# A minibinder against a bacterial Roadblock/LAMTOR2 domain

A phenylalanine sits in a loop of the target, a bacterial Roadblock/LAMTOR2 domain-containing protein, just ahead of the helix that lines this site. Our binder is a three-helix miniprotein of 63 residues. Every complex here is a model, so structures and binding outcomes alike are computed rather than measured.

Target: MFKESLATLLDNLPGARSATVMGFDGIAIDSVDAADALGDEQSAAVELAAVTTQLRRAAEGLGAGDVQEVTLETERQVTLLRPLTSEYLLAVTLARQGFIGQARYRMRVIAPKLAAELS

Starting binder: MSERLKQLKKEFKKLIKKVKENPETAETFIEIFKDDIKYGLDEGEKKLLEKKIKELEEFLEKQ

A model of the two together, with the target as the first chain:
């Protein structure tokens, strides 16, 4: 169950706003909001999935292998994106002063489990 | 920030347990905390993480 894994990922993670498993078409399979959620964390899902797809194509063009993670750092938030399979990715959004290192580590640890469940 | 510091200290309790079970994880947590410091943490949180990095580095010296 993705909601339980996503909730565990966000547990006691200051600044976290949401965690979403979605397709590269931007359609969410499952999503969990954290205590710091603003209520609009998925409003750019299609755009973020599309950008990640283009980054995967650029990595292929560079001969650099698969994209492992993408970080979008903006003035007010950080969005972390991690491809899980060829069709799905994990997205986590945090406040700019959130614990980004912890979030990145947790995403790396949970990714194989989520990928297995998506297969 | 008092609530954020309480949450951080709670996570450190879990970290110590994991490090005792697998000492090689100390290097991973040092990297995590250095990554956390790069972002907009307040000075209290940054100082706490810097202290924990030093403690983990000392733990590794003893291994």
């Amino acid at each position: 169950m993705f909601k339980e894994s996503l909730a565990t990922l966000l547990d006691n993670l200051p600044g976290a706003r949401s965690a979403t498993v979605m397709g590269f078409d931007g359609i969410a399979i499952d999503s969990v909001d954290a205590a710091d959620a603003l209520g609009d964390e998925q409003s750019a899902a299609v755009e973020l999935a599309a950008v990640t797809t283009q980054l995967r194509r650029a990595a292929e063009g560079l001969g650099a292998g698969d994209v492992q993670e993408v970080t979008l750092e903006t003035e007010r938030q950080v969005t972390l994106l991690r491809p899980l399979t060829s069709e799905y990715l994990l997205a986590v959004t945090l406040a700019r002063q959130g614990f980004i290192g912890q979030a990145r580590y947790r995403m790396r640890v949970i990714a194989p489990k989520l990928a297995a469940e998506l297969s | 920030m008092s609530e954020r510091l309480k949450q951080l200290k709670k996570e450190f309790k879990k970290l110590i347990k994991k490090v005792k079970e697998n000492p090689e994880t100390a290097e991973t947590f040092i990297e995590i905390f250095k990554d956390d410091i790069k972002y907009g943490l307040d000075e209290g949180e940054k100082k706490l993480l810097e202290k924990k990095i030093k403690e983990l580095e000392e733990f590794l010296e003893k291994q």

That phenylalanine is the target's F99, and the binder surrounds it with R4, L8, D36, L41 and E45. The binder's helix 2 lies against the target helix running from I100 through Y105. Each design modifies the running best, initially the starting binder, and substitutions always refer to the binder.

## Helix 2 and its neighbours

Consider F33->Y + D35->K, both in helix 2: predicted affinity falls. F33 has no steady target contact, while D35 rests on the target's G101 and forms a salt bridge with R104. The variant cannot be placed reliably. A lysine facing that arginine is a plausible problem, though the two substitutions are not separated.

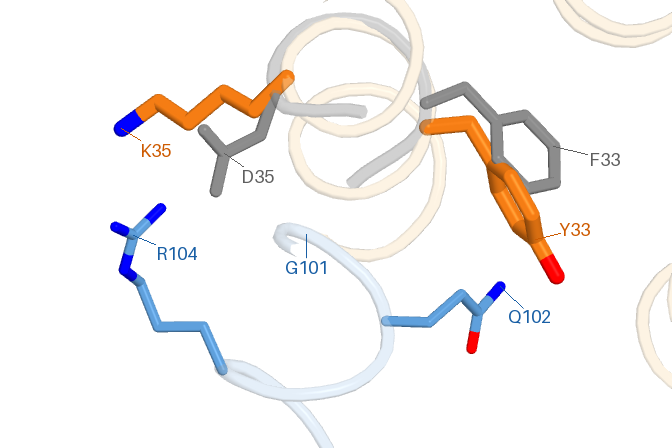
F33->Y + D35->K laid onto the earlier pose near target G101, Q102 and R104, with old side chains gray, new ones orange and target residues blue. Dashes in these pictures mark polar contacts in a single prediction; the text follows the consensus of the predictions, so the two can differ.

The variant Q7->L + Y39->V gives a predicted loss of affinity. Q7, in helix 1, touches the target's P14. Y39, in the loop after helix 2, lies against the target's E73, V78 and I100 and hydrogen-bonds to R104. No dependable pose emerges. Valine has neither tyrosine's reach nor its hydroxyl, although Q7->L may also contribute.

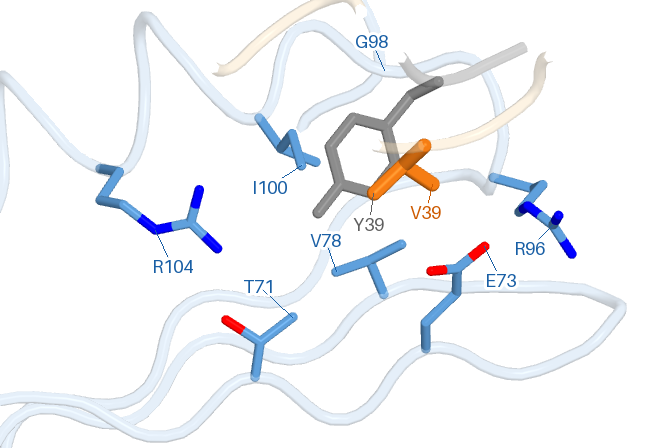
Y39->V with target E73, V78, I100 and R104.

K10->A + D36->G is predicted to weaken binding. K10, in helix 1, only grazes the target's N12. D36, in helix 2, sits against the target's F99 and G101 and hydrogen-bonds to the backbone of I100, G101 and Q102. This is a classic arrangement, a carboxylate capping the exposed amides at the start of a helix. The variant's pose is uncertain, but I suspect the missing cap matters more than the lysine.

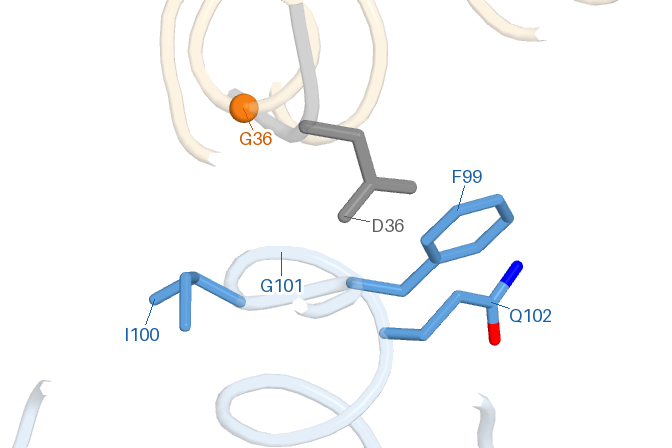
D36->G laid onto the earlier pose, beside target F99, I100, G101 and Q102.

Against this target, D35->Q makes for a binder of about the same predicted affinity. Glutamine still rests on the target's G101 and replaces the salt bridge to R104 with a hydrogen bond, while the binder's Q7 picks up target N12. A negative charge here is apparently dispensable. The running best keeps D35.

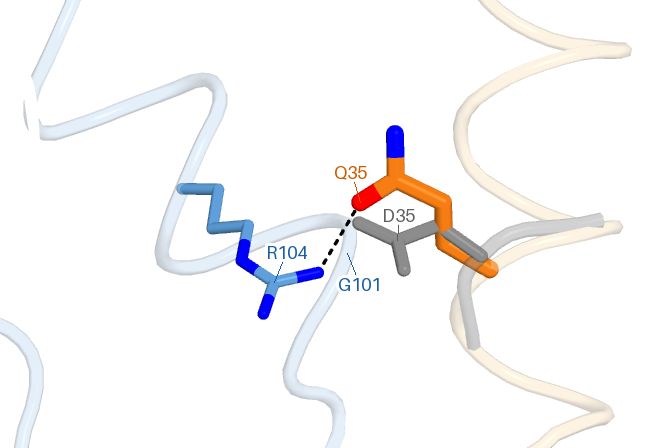
D35->Q with target G101 and R104.

K14->A + D36->F is expected to weaken the complex. K14, in helix 1, makes only glancing contact with the target's N12. The model offers no firm placement, but a phenyl ring cannot accept the backbone hydrogen bonds that aspartate does, so position 36 is again the likelier cause.

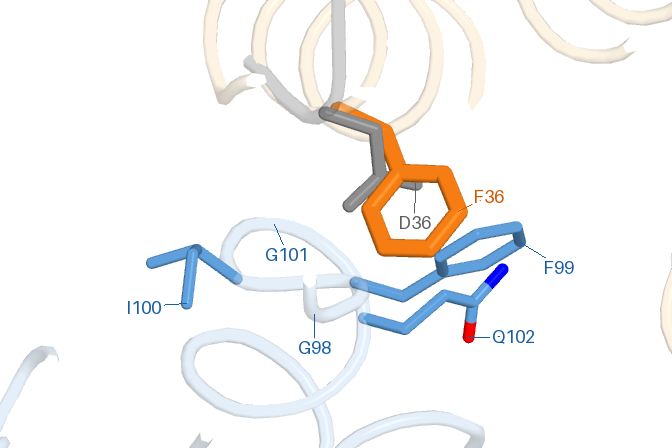
D36->F laid onto the earlier pose, beside target G98 through Q102.

The I32->P variant is predicted to bind more weakly. I32 lies in helix 2 against the target's G101, Q102 and Y105. With proline there is no convincing pose, plausibly because it distorts the helix that also presents D35 and D36.

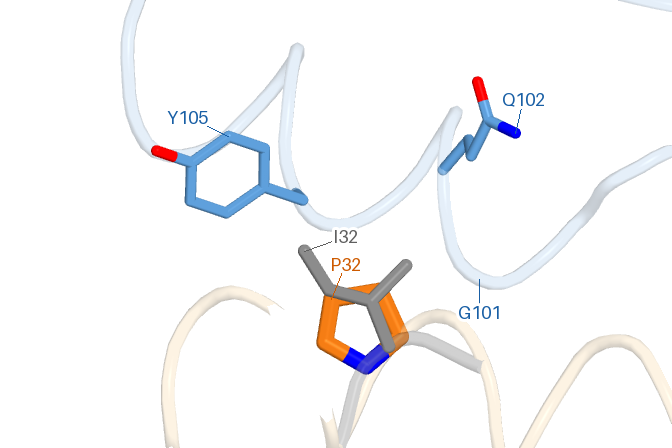
I32->P with target G101, Q102 and Y105.

Take D35->N: relative to the running best, predicted affinity is lowered. The model no longer settles on a pose. Since glutamine is tolerated, lost charge alone cannot explain this. Perhaps a short side chain needs the charge to hold the target's R104, whereas a longer amide can reach it.

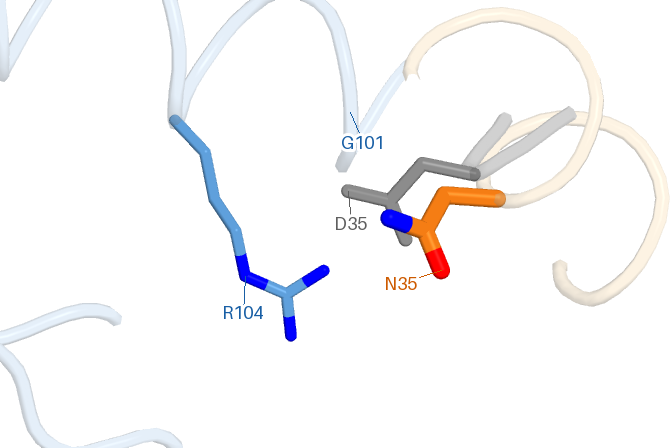
D35->N with target G101 and R104.

The variant I32->V gives a predicted gain in affinity. Valine keeps the contacts with the target's G101, Q102 and Y105, and the binder's F29 now meets Y105 too. Trimming one carbon may let the helices sit closer. This becomes the running best.

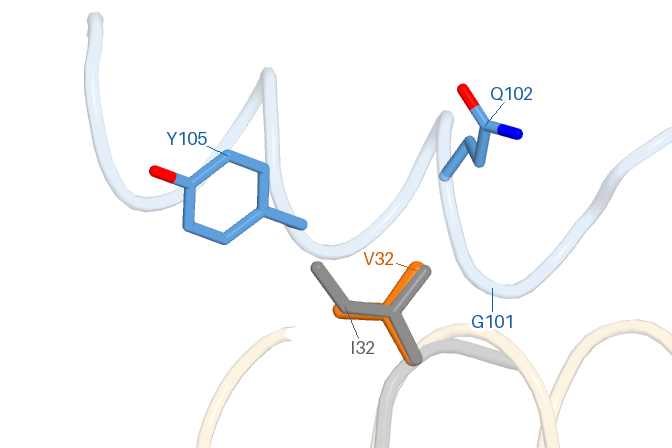
I32->V with target G101, Q102 and Y105.

## The flanks of the central helix

Y39->W + E45->L is predicted to weaken binding sharply. E45, in helix 3, only brushes the target's F99, and the variant has no trustworthy pose. Tryptophan may fit poorly where Y39 meets the target's V78 and I100, and it lacks the hydroxyl suited to R104. The leucine's share is unknown.

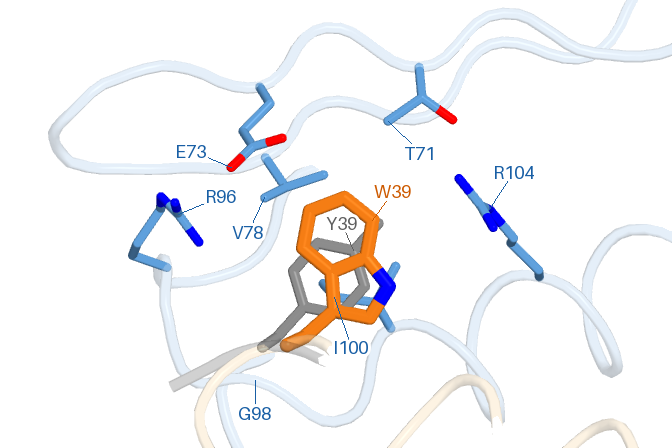
Y39->W with target E73, V78, I100 and R104.

F29->E + V32->I makes for a much poorer binder in the prediction. Both positions contact the target's Y105 in the running best, and the variant's placement is unresolved. Restoring isoleucine undoes the earlier gain, and glutamate probably adds to the cost by putting a charge where aromatic rings had met.

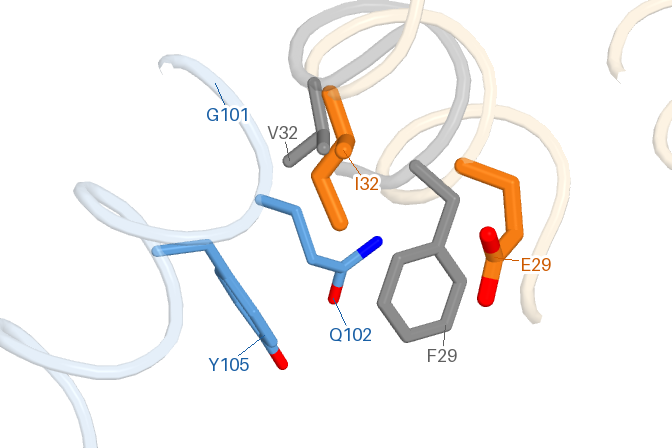
F29->E + V32->I with target G101, Q102 and Y105.

Q7->R is expected to weaken the complex. Glutamine lies against the target's N12 and P14, whereas arginine only skims N12, L13 and P14. The longer, charged side chain seems to give up snug contact without finding a partner.

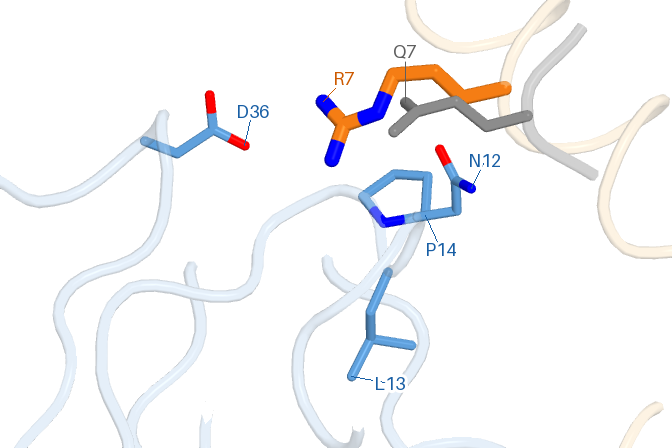
Q7->R with target N12, L13 and P14.

## The binder's loop opposite target R96

The G40->Y variant is predicted to bind far more weakly. G40, in the loop between helices 2 and 3, makes a backbone-to-backbone hydrogen bond with the target's R96. Tyrosine yields no reliable pose, and a large ring may be hard to house so near the target's main chain.

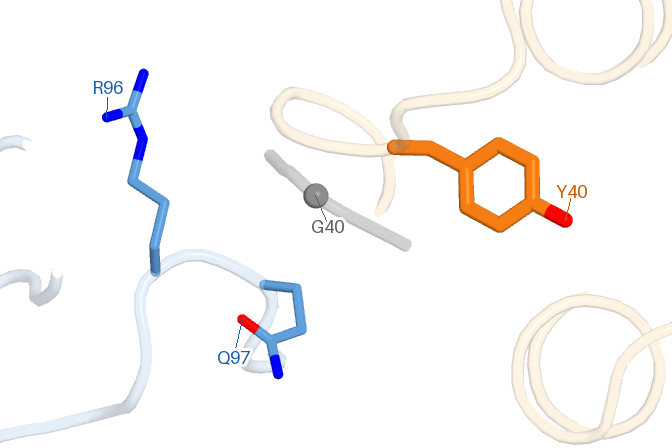
G40->Y with target R96 and Q97.

Consider G40->L: predicted affinity drops steeply. Again the binder cannot be placed with any assurance. The difficulty evidently extends beyond aromatic rings, perhaps to bulky greasy side chains generally at this polar edge.

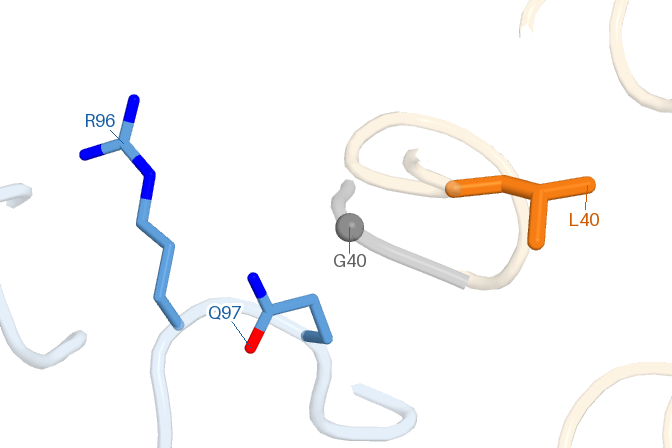
G40->L with target R96 and Q97.

The variant G40->E gives a predicted loss of affinity. Glutamate contacts the target's R96 and Q97 and forms a salt bridge with R96, in place of the backbone bond. Elsewhere, binder Y39 gains a hydrogen bond to target E73, and Q7 and E11 reach F99. However, R4 leaves target P14, and E11 loses both N12 and its salt bridge with R106. The new ion pair seems not to repay that rearrangement.

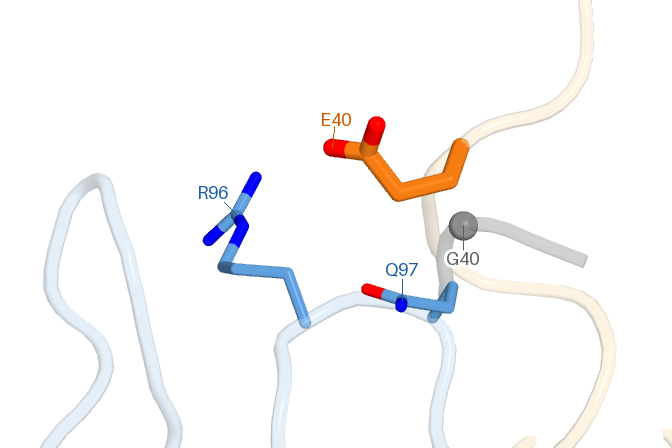
G40->E with target R96 and Q97.

## Around target Q102 and the rim of the site

E3->K + F29->W is predicted to strengthen binding. Position 3, in helix 1, has no steady target contact with either residue. Tryptophan keeps the target's Y105 and extends to Q102. The binder's F12 also gains target F99, although Q7 loses P14 and E11 loses N12 and R106. The broader ring is the likelier source of the gain, but it is not tested alone. Both substitutions carry forward.

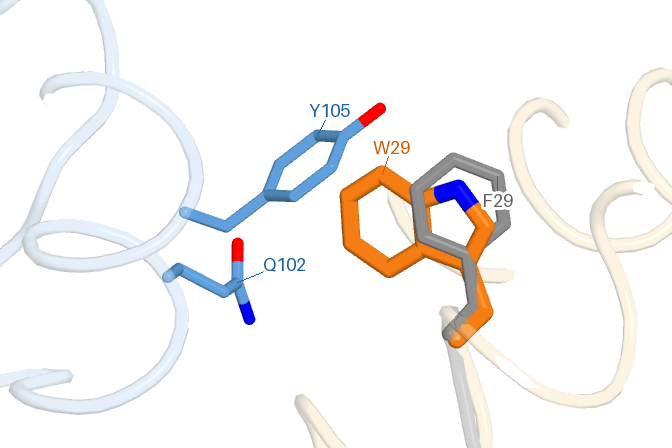
F29->W with target Q102 and Y105.

D36->N makes for a far weaker binder in the prediction. In the running best, D36 bonds to the target's Q102 side chain as well as the backbone of I100, G101 and Q102. Asparagine gives no secure pose despite its nearly identical shape. That suggests the start of the target helix needs the charged carboxylate, with both oxygens able to accept hydrogen bonds.

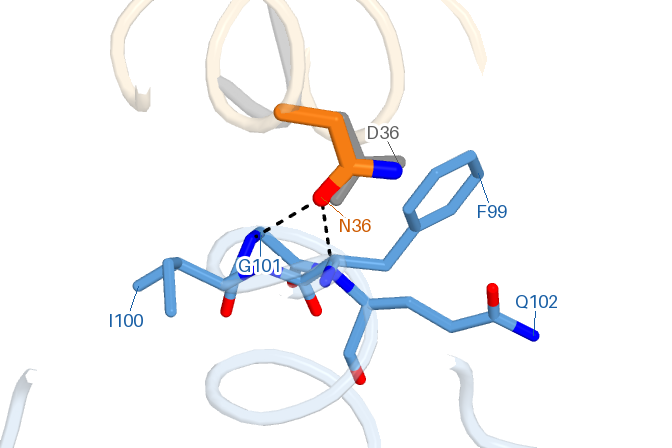
D36->N with target F99, I100, G101 and Q102.

G40->P is expected to strengthen the complex. Proline rests against the target's R96, replacing glycine's backbone bond. Binder E45 gains contact with target F99, while D36 loses its bond to the I100 backbone. Unlike tyrosine, leucine or glutamate, proline is compact and restrains the main chain, so it may hold the loop in a suitable shape. It joins the running best.

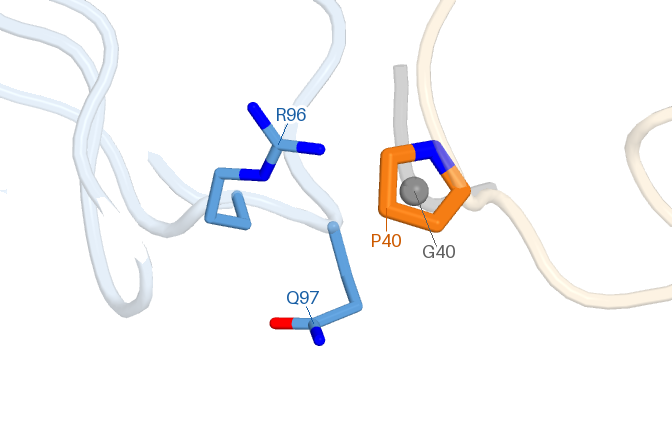
G40->P with target R96 and Q97.

The D42->S + E50->R variant is predicted to bind more strongly. Neither loop position 42 nor position 50 in helix 3 touches the target steadily, before or after. The binder's L41 gains contact with target G98, but the contacts do not explain which substitution helps or why. Both are kept.

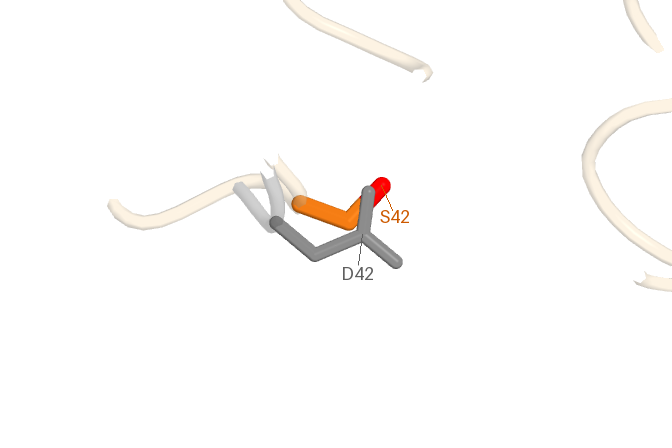
D42->S, with no target residue close enough to be drawn.

## The resulting interface

The best design overall carries E3->K + F29->W + I32->V + G40->P + D42->S + E50->R. It is predicted to bind far better than the starting binder, with a confidently modelled interface.

Final binder: MSKRLKQLKKEFKKLIKKVKENPETAETWIEVFKDDIKYPLSEGEKKLLRKKIKELEEFLEKQ

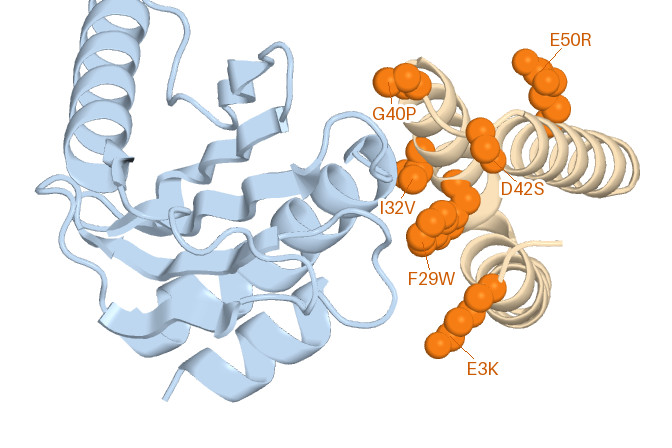
The whole final complex, with the target pale blue, the binder pale orange and side chains that differ from the start as orange spheres.

The predictions favor an aspartate at binder position 36, capping the target helix at G101 and Q102. Beside it, position 35 does well with aspartate or glutamine facing R104. The target's Q102 and Y105 suit a compact valine at 32 with a broad aromatic at 29. In the binder's loop, the models favor keeping tyrosine at 39 against V78, I100 and R104, followed by proline at 40 against R96. The target's F99 ends up surrounded by binder L8, D36, L41, E45 and L49, although the leucines are never varied.

The predictions argue against asparagine at 35 or 36, proline at 32, arginine at 7, and tyrosine, leucine or glutamate at 40. On the less direct evidence of paired substitutions, they also discourage glycine or phenylalanine at 36, lysine at 35, glutamate at 29, and valine or tryptophan at 39.